Researcher: The target is the acyl-CoA dehydrogenase/oxidase C-terminal domain-containing protein from Actinomycetes, and the binder is a 91-residue minibinder.
Target sequence: MVDVPFLGPVLADDLARHLDTERGDATIAVDGLAFDTRGYRRALLISGTTVLAAELDTDHCGADLTRVTTGIAGSPRRVGEVAADTAGRWRALALVATAADLLGAARGAHALAGDYAKIREQYGKTIGSYQAVAHLLAESLALIEGSISILRHAAWAVDELEPAAALHAARVAKVYCGRATRTVCETAVQVHGGIGNTWDCPAHVYLRRALTSTELWPVSLKEVGRGLS
Starting binder sequence: DRAALDGFWYAFARFWLIMEDDDDGDELYEEAYEELSELWQTYARKLAAVFEDLSQGRLTEAEMRERSEEATAEFHDDGARAMVRAFERRQ

A model of the two together, with the target as the first chain:
Amino acid sequence: MVDVPFLGPVLADDLARHLDTERGDATIAVDGLAFDTRGYRRALLISGTTVLAAELDTDHCGADLTRVTTGIAGSPRRVGEVAADTAGRWRALALVATAADLLGAARGAHALAGDYAKIREQYGKTIGSYQAVAHLLAESLALIEGSISILRHAAWAVDELEPAAALHAARVAKVYCGRATRTVCETAVQVHGGIGNTWDCPAHVYLRRALTSTELWPVSLKEVGRGLS
Amino acid sequence: DRAALDGFWYAFARFWLIMEDDDDGDELYEEAYEELSELWQTYARKLAAVFEDLSQGRLTEAEMRERSEEATAEFHDDGARAMVRAFERRQ
């Protein structure tokens, strides 16, 4: 279970506990970009089984409404090595934790859309009473129910299975939850109509978070297909 | 039970993601995918009917939850059987 507001620093601390290095002072970087960087000066990253550290380029910050990102400065320096099984388990944990963050965004967006559908009226009825809107919200609920179960399975796998099996379960959860969350958030924007893309409505904030979180540790559909036969 | 439900959804997600992609699995699981797609649509329609009844004042929130849980259990039961049939056909 990961339900902290700073996913990057939590993952960095978990990685660091396998090394003789300071904890609590870093976030995580992926492909040259660190995330959840408010209050942090450096990031950890992993390449194969090698753990590296880099300083953050605090002069060049990017941010969406829900997450601050920062480029790294200079070349990363090696700080240690972890066992292959440790790296695999950490990657599975990162995927599960990111899927949990996605599910949180989906639940928030769905609640927002549901609340709006109950109060907004057009043509004398709440919009939630029209079949097209009800069907969209029903599909969102089904996606969320499935995502909860899939995430629970993956979290169990990280705790109980061999790292390769845990990683596979985590990949399935990451892809399914990412796609489900995007759909749920897009529905929330659609249900809000014209206001869904304005700063007065948080539906687009959930969608932006879903899109950025999906791109963390991207997983291809080929990777989730292995072992199905 | 809950472990069985979680396992079902995991298996469903693997089938659904692979079959929605046009590369892998289509030929091996096509019949099961079609069946699961129909079951999903039936599930969504049942949930939509529940939302419509709630919005028109014909259900309480508690009744809505109960009917939604029943629809979910039905999808689980029917979907699990469909996947079992697919595995048996391959043997």

Modeller: Structures and outcomes alike are computed, not measured: a model predicts each complex, and binding changes come from scoring its predicted interface.

Researcher: Take the mutant R14Y/L17Y/A48G first. What do the old residues do?

Modeller: R14 and L17 sit on the binder's helix 1. R14 lies on the target's H168, V172 and L228 and H-bonds to the backbone of G227; L17 fills a patch made by V175, Y176, R179, L221 and V224. A48, on helix 2, rests on A134 and H135. The triple mutant is computed to be unfavorable, so the working design stays as it was. Y14 now meets V224, G225 and L228 without the H-bond to G227, Y17 keeps only Y176 and R179, and G48 makes only marginal contact. The lost H-bond and the thinner contact around position 17 probably both matter, but the three mutations can't be separated.

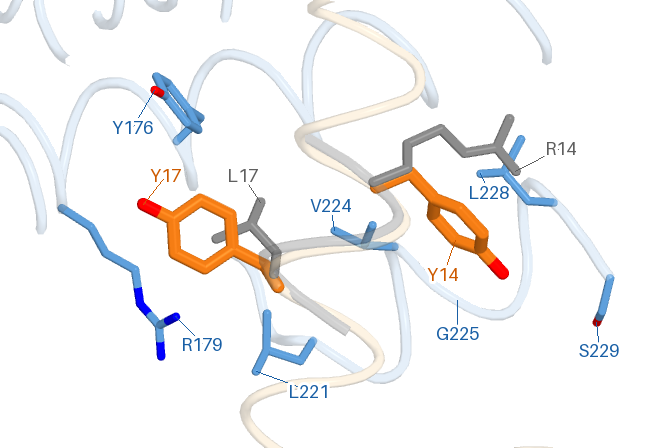
Close-up of R14Y and L17Y, with old side chains gray, new ones orange, and target residues Y176, R179, L221, V224, G225, L228 and S229 blue. Dashes in these pictures mark polar contacts in a single prediction; the discussion ignores those that don't recur across predictions.

Researcher: Next, F15L/L17S/E20D, all on helix 1. F15 touches the target's L228, L17 has the patch you just described, and E20 forms a salt bridge with R179.

Modeller: Together they are computed to be strongly unfavorable, and none is kept. The model finds no placement it trusts, so there are no new contacts to read. L17S puts a small polar group where a large greasy one met V175, L221 and V224, which is a likely contributor, though nothing here isolates it.

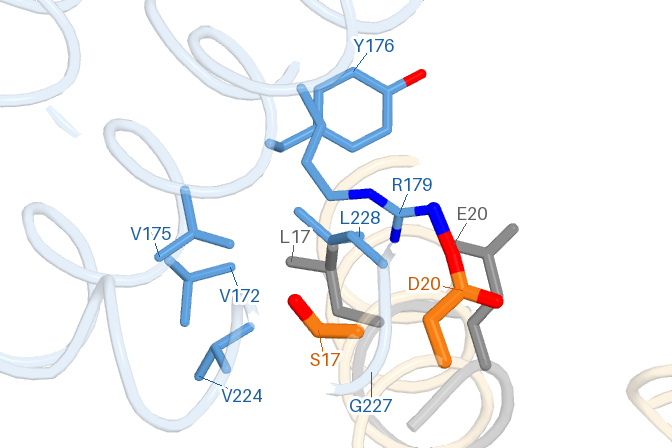
Close-up of L17S and E20D beside target residues V172, V175, Y176, R179, V224, G227 and L228.

Researcher: What about three tyrosines, L17Y/E20Y/L47Y? L47 is on helix 2, against the target's A138.

Modeller: This mutant is also computed to be strongly unfavorable, and the working design is unchanged. Again the predicted pose is too uncertain to interpret. Y20 has no charge to pair with R179, which may be part of the cost, but the blame can't be divided among the three.

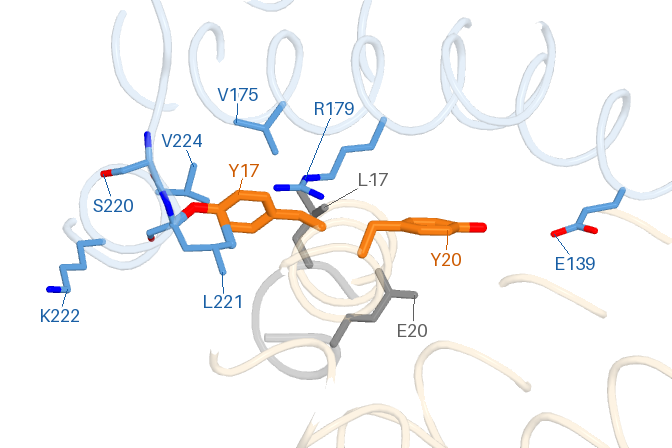
Close-up of L17Y and E20Y beside target residues E139, V175, R179, S220, L221, K222 and V224.

Researcher: Then L47I alone, a swap between two greasy side chains of equal size, at the position facing A138?

Modeller: Even so, it is computed to be strongly unfavorable, and L47 stays. I47 still touches A138, but its helix 2 neighbors slip: A48 loses H135, F51 loses A138 and S55 loses S129. Since size and greasiness are matched, the side chain's shape is the likelier problem.

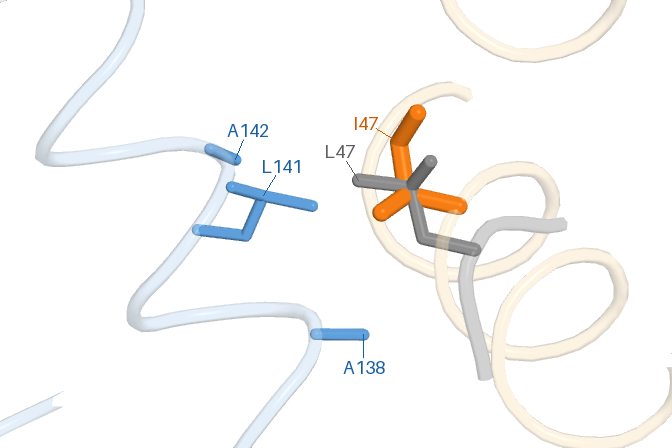
Close-up of L47I beside target residues A138, L141 and A142.

Researcher: Now Y10N/E61Y. On helix 1, Y10 packs against the target's H153, A169 and V172 and H-bonds to H168. On helix 3, E61 pairs with K118.

Modeller: The pair is computed to be strongly unfavorable and is dropped. No reliable pose comes back. Asparagine lacks the aromatic ring that covered A169 and V172, and tyrosine lacks the charge that met K118; either loss could contribute, and the double mutant doesn't say which dominates.

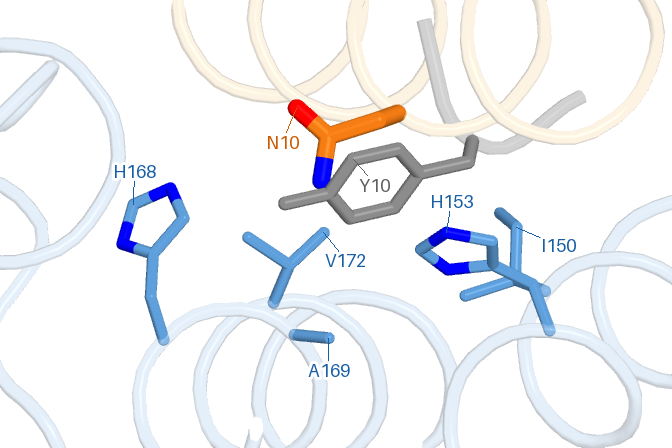
Close-up of Y10N beside target residues I150, H153, H168, A169 and V172.

Researcher: Back to position 47, with L47V. It is still greasy but shorter, and the old leucine still faces A138.

Modeller: The mutation is computed to be strongly unfavorable, so leucine remains. The model can't settle the binder's placement with V47. Valine is smaller and probably fills less of the space beside A138.

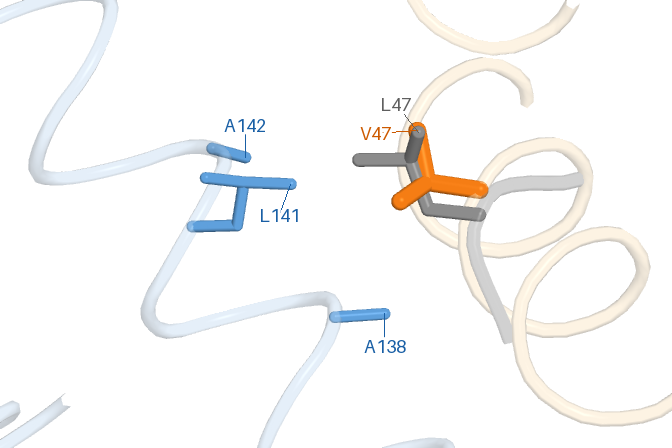
Close-up of L47V beside target residues A138, L141 and A142.

Researcher: A11R is different: A11 is on helix 1 but has no steady contact with the target. Does a large charged residue change anything there?

Modeller: It is computed to be favorable, and R11 joins the working design. Yet R11 has no steady target contact either. Elsewhere W9 picks up I150 while S55 loses S129, and these small shifts don't explain the gain.

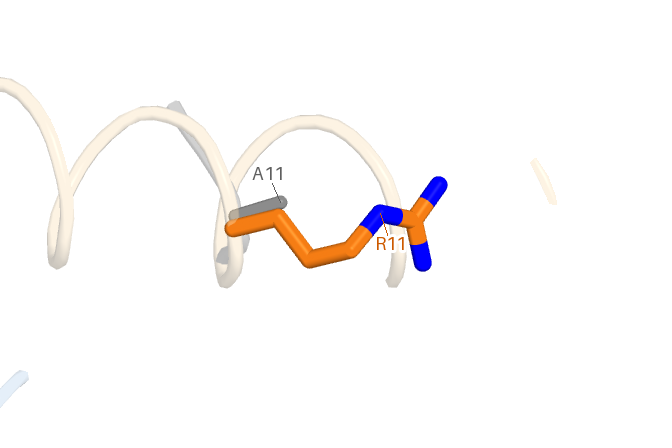
Close-up of A11R, with no target residue near enough to be drawn.

Researcher: With R11 in place, try A13K. A13 is a small helix 1 residue tucked against the target's I150 and Y176.

Modeller: That is computed to be strongly unfavorable, and A13 stays. The complex is no longer predicted with confidence. A long, charged side chain is likely a poor match for a spot where a small greasy one sat against I150.

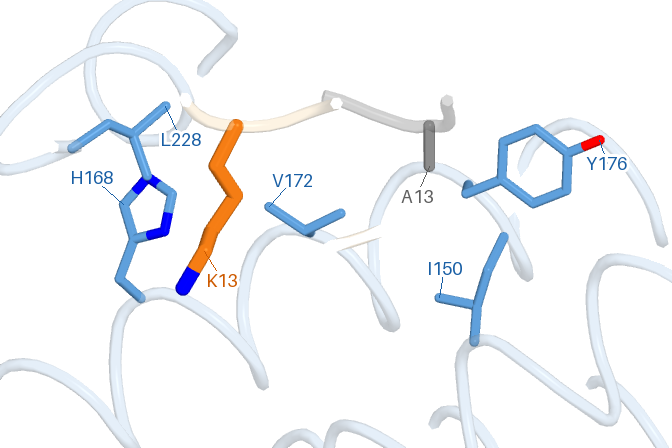
Close-up of A13K, laid onto the earlier design's pose, beside target residues I150, H168, V172, Y176 and L228.

Researcher: And D6N/A13N? D6, also on helix 1, H-bonds to S149 and forms a salt bridge with R152.

Modeller: The double mutant is computed to be strongly unfavorable, and neither mutation is kept. It, too, yields no dependable pose. Asparagine at 6 has no negative charge to offer R152, and at 13 it is polar beside I150; both are plausible costs, not separable here.

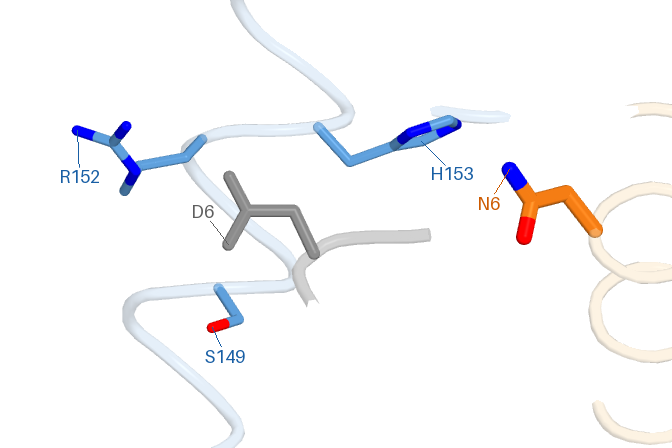
Close-up of D6N, laid onto the earlier design's pose, beside target residues S149, R152 and H153.

Researcher: Consider F51Y/E61D. F51, on helix 2, packs against the target's G128, A134 and L137. In the current model E61 has no steady contact.

Modeller: This mutant is computed to be favorable, and Y51 and D61 are both carried forward. Y51 H-bonds to H110 while lying against A134, L137, A138 and L141, and D61 forms a salt bridge with K118. W40 and S55 also gain H-bonds, to E139 and to the backbone of G128. Tyrosine probably suits this site by keeping an aromatic ring and adding a polar group, though the two mutations arrive together.

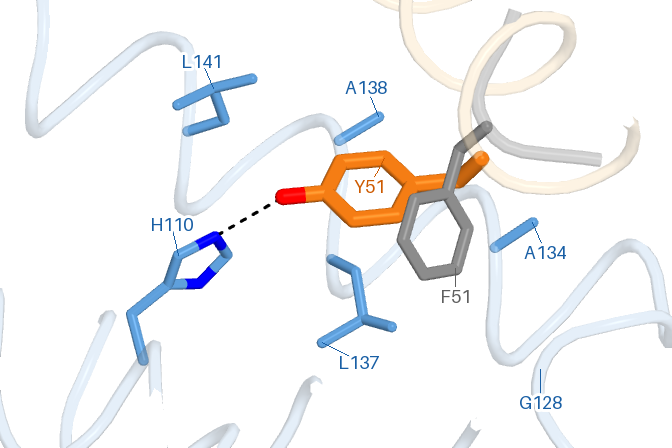
Close-up of F51Y beside target residues H110, G128, A134, L137, A138 and L141.

Researcher: Y43A next. That helix 2 tyrosine rests on the target's A142.

Modeller: It is computed to be strongly unfavorable, and Y43 stays. A43 has no steady target contact, and nearby W40 loses its H-bond to E139, L47 loses L141 and E52 loses A134. Alanine is likely too small to replace the ring's contact surface.

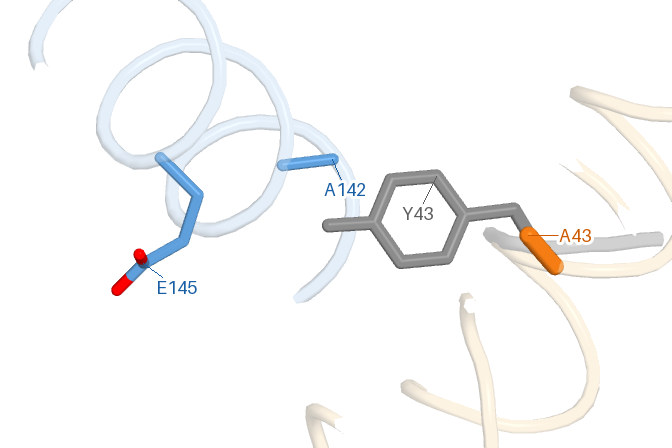
Close-up of Y43A beside target residues A142 and E145.

Researcher: How does E52Q do? E52 is on helix 2, against A134.

Modeller: It is computed to be neutral, and the working design keeps E52. Q52 gains an H-bond to the backbone of S129 and touches S129 as well as A134, but the D61 salt bridge with K118 disappears. The gain and the loss may roughly cancel.

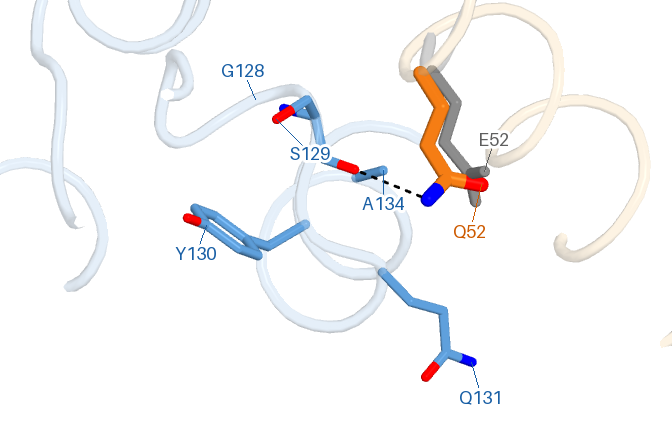
Close-up of E52Q beside target residues G128, S129, Y130, Q131 and A134.

Researcher: Then E52A/L54Q/S68A. L54, on helix 2, lies on K118, and S68, on helix 3, only grazes L141.

Modeller: There is practically no computed change, and none of the three is adopted. A52 makes only faint contact with G128, S129 and A134, Q54 still lies on K118, A68 still grazes L141, and F87 gains L228. E52 had no charged partner in the model, so losing its charge probably costs little.

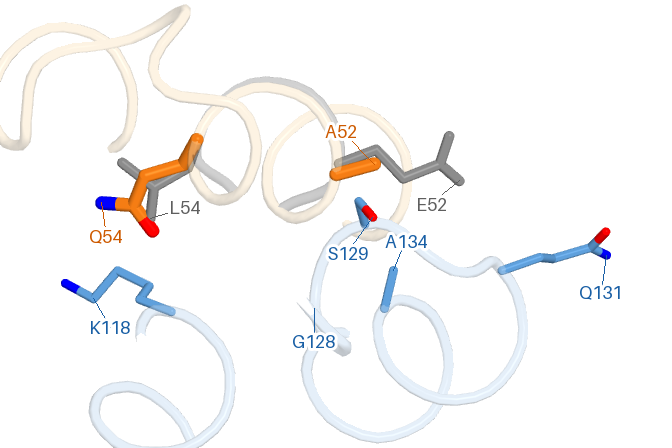
Close-up of E52A and L54Q beside target residues K118, G128, S129, Q131 and A134.

Researcher: Q56L swaps a polar helix 2 residue that scarcely reaches S129 for a greasy one. Any effect?

Modeller: It too is computed to be about neutral, and Q56 remains. L56 makes firmer contact with S129, but D61 again loses K118. Greasy contact with a polar serine is probably worth little.

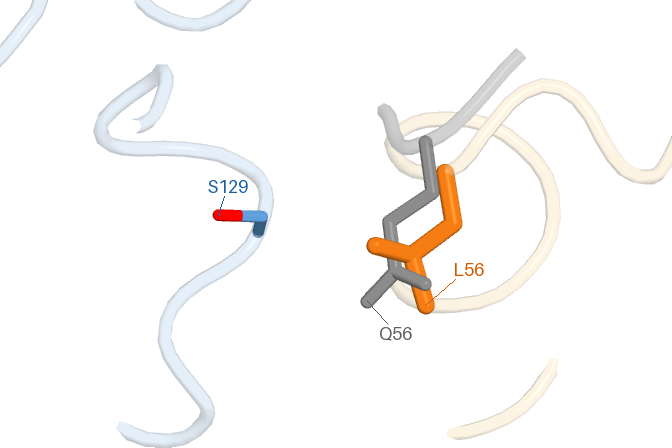
Close-up of Q56L beside target residue S129.

Researcher: Now R14Q/I18K/A44V. In the current model R14 touches V172 and I18 touches G225, both from helix 1, while A44 on helix 2 has only slight contact with H135, A138 and E139.

Modeller: The triple mutant is computed to be favorable, and all three mutations enter the working design. Q14 H-bonds to H168 and to the backbone of G227 while touching V172 and L228. K18 lies along G225 and L228, and V44 packs properly against H135, A138 and E139. W40 loses its H-bond to E139. The added contacts are the likely reason, but their shares are unknown.

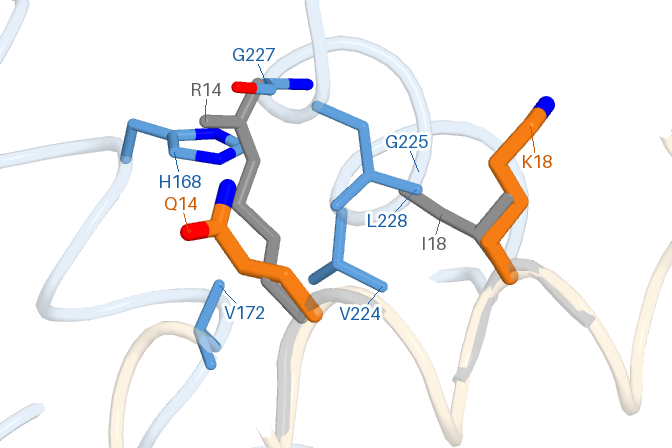
Close-up of R14Q and I18K beside target residues H168, V172, V224, G225, G227 and L228.

Researcher: Finally, L5R/A13L/Y51K. L5 on helix 1 barely meets S149, A13 sits against I150 and Y176, and Y51 has its H-bond to H110 and its greasy neighbors.

Modeller: That mutant is computed to be strongly unfavorable, and the working design stands. The binder moves to a different pose: R5 has no steady contact, L13 meets V96 and A155, and K51 pairs with E22. Lysine brings a charge in place of the aromatic ring that lay on L137 and L141, a probable factor, though the three mutations can't be untangled.

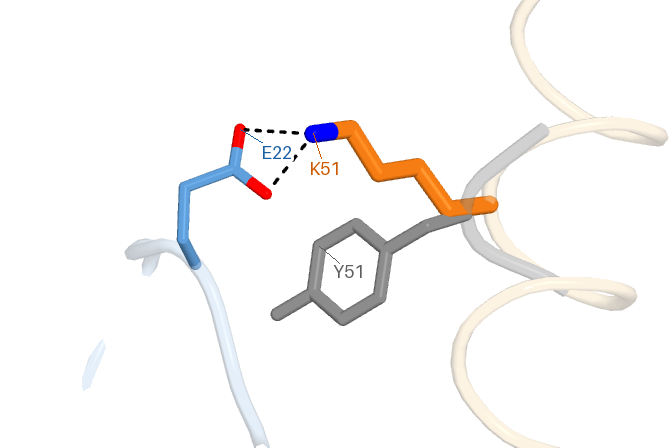
Close-up of Y51K beside target residue E22, with the old binder laid onto the new pose.

Researcher: So where does the working design end up?

Modeller: It carries A11R, R14Q, I18K, A44V, F51Y and E61D, and is the best design overall. Against the start it is computed to be strongly favorable, with a confidently predicted interface.
Final binder sequence: DRAALDGFWYRFAQFWLKMEDDDDGDELYEEAYEELSELWQTYVRKLAAVYEDLSQGRLTDAEMRERSEEATAEFHDDGARAMVRAFERRQ

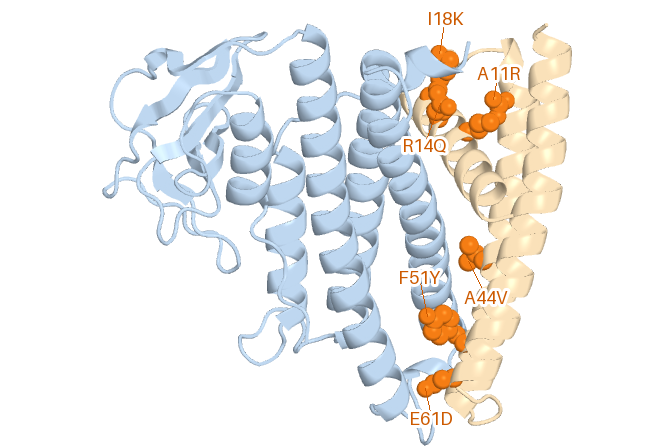
The whole final complex, with the target pale blue, the binder pale orange, and side chains that differ from the start shown as orange spheres.

Researcher: What does this target want from a binder?

Modeller: The predictions favor two helices with distinct jobs. On helix 1, they favor a large greasy residue at 17 for V175, L221 and V224, and acids at 6 and 20 for R152 and R179, though the mutants at all three positions came in combinations. Y10 offers an aromatic ring to A169 and V172, with similar doubt. Position 13 should stay small: lysine alone fails there in the model. At 14, glutamine that reaches H168 and G227 looks suitable.

On helix 2, the clearest lessons are L47, where even isoleucine and valine are predicted to be costly, and Y43, whose ring alanine can't replace. Tyrosine at 51 suits the mix of H110 and greasy neighbors, and valine at 44 adds contact, though both arrived alongside other mutations. Position 52 is tolerant. An acid at 61 may help through K118, but that salt bridge comes and goes between models, and the final one doesn't show it. The gain from R11 remains unexplained by contacts.

Above all, the predictions advise against trimming or reshaping the greasy residues at the center of helix 2, or placing a lysine against I150 and Y176.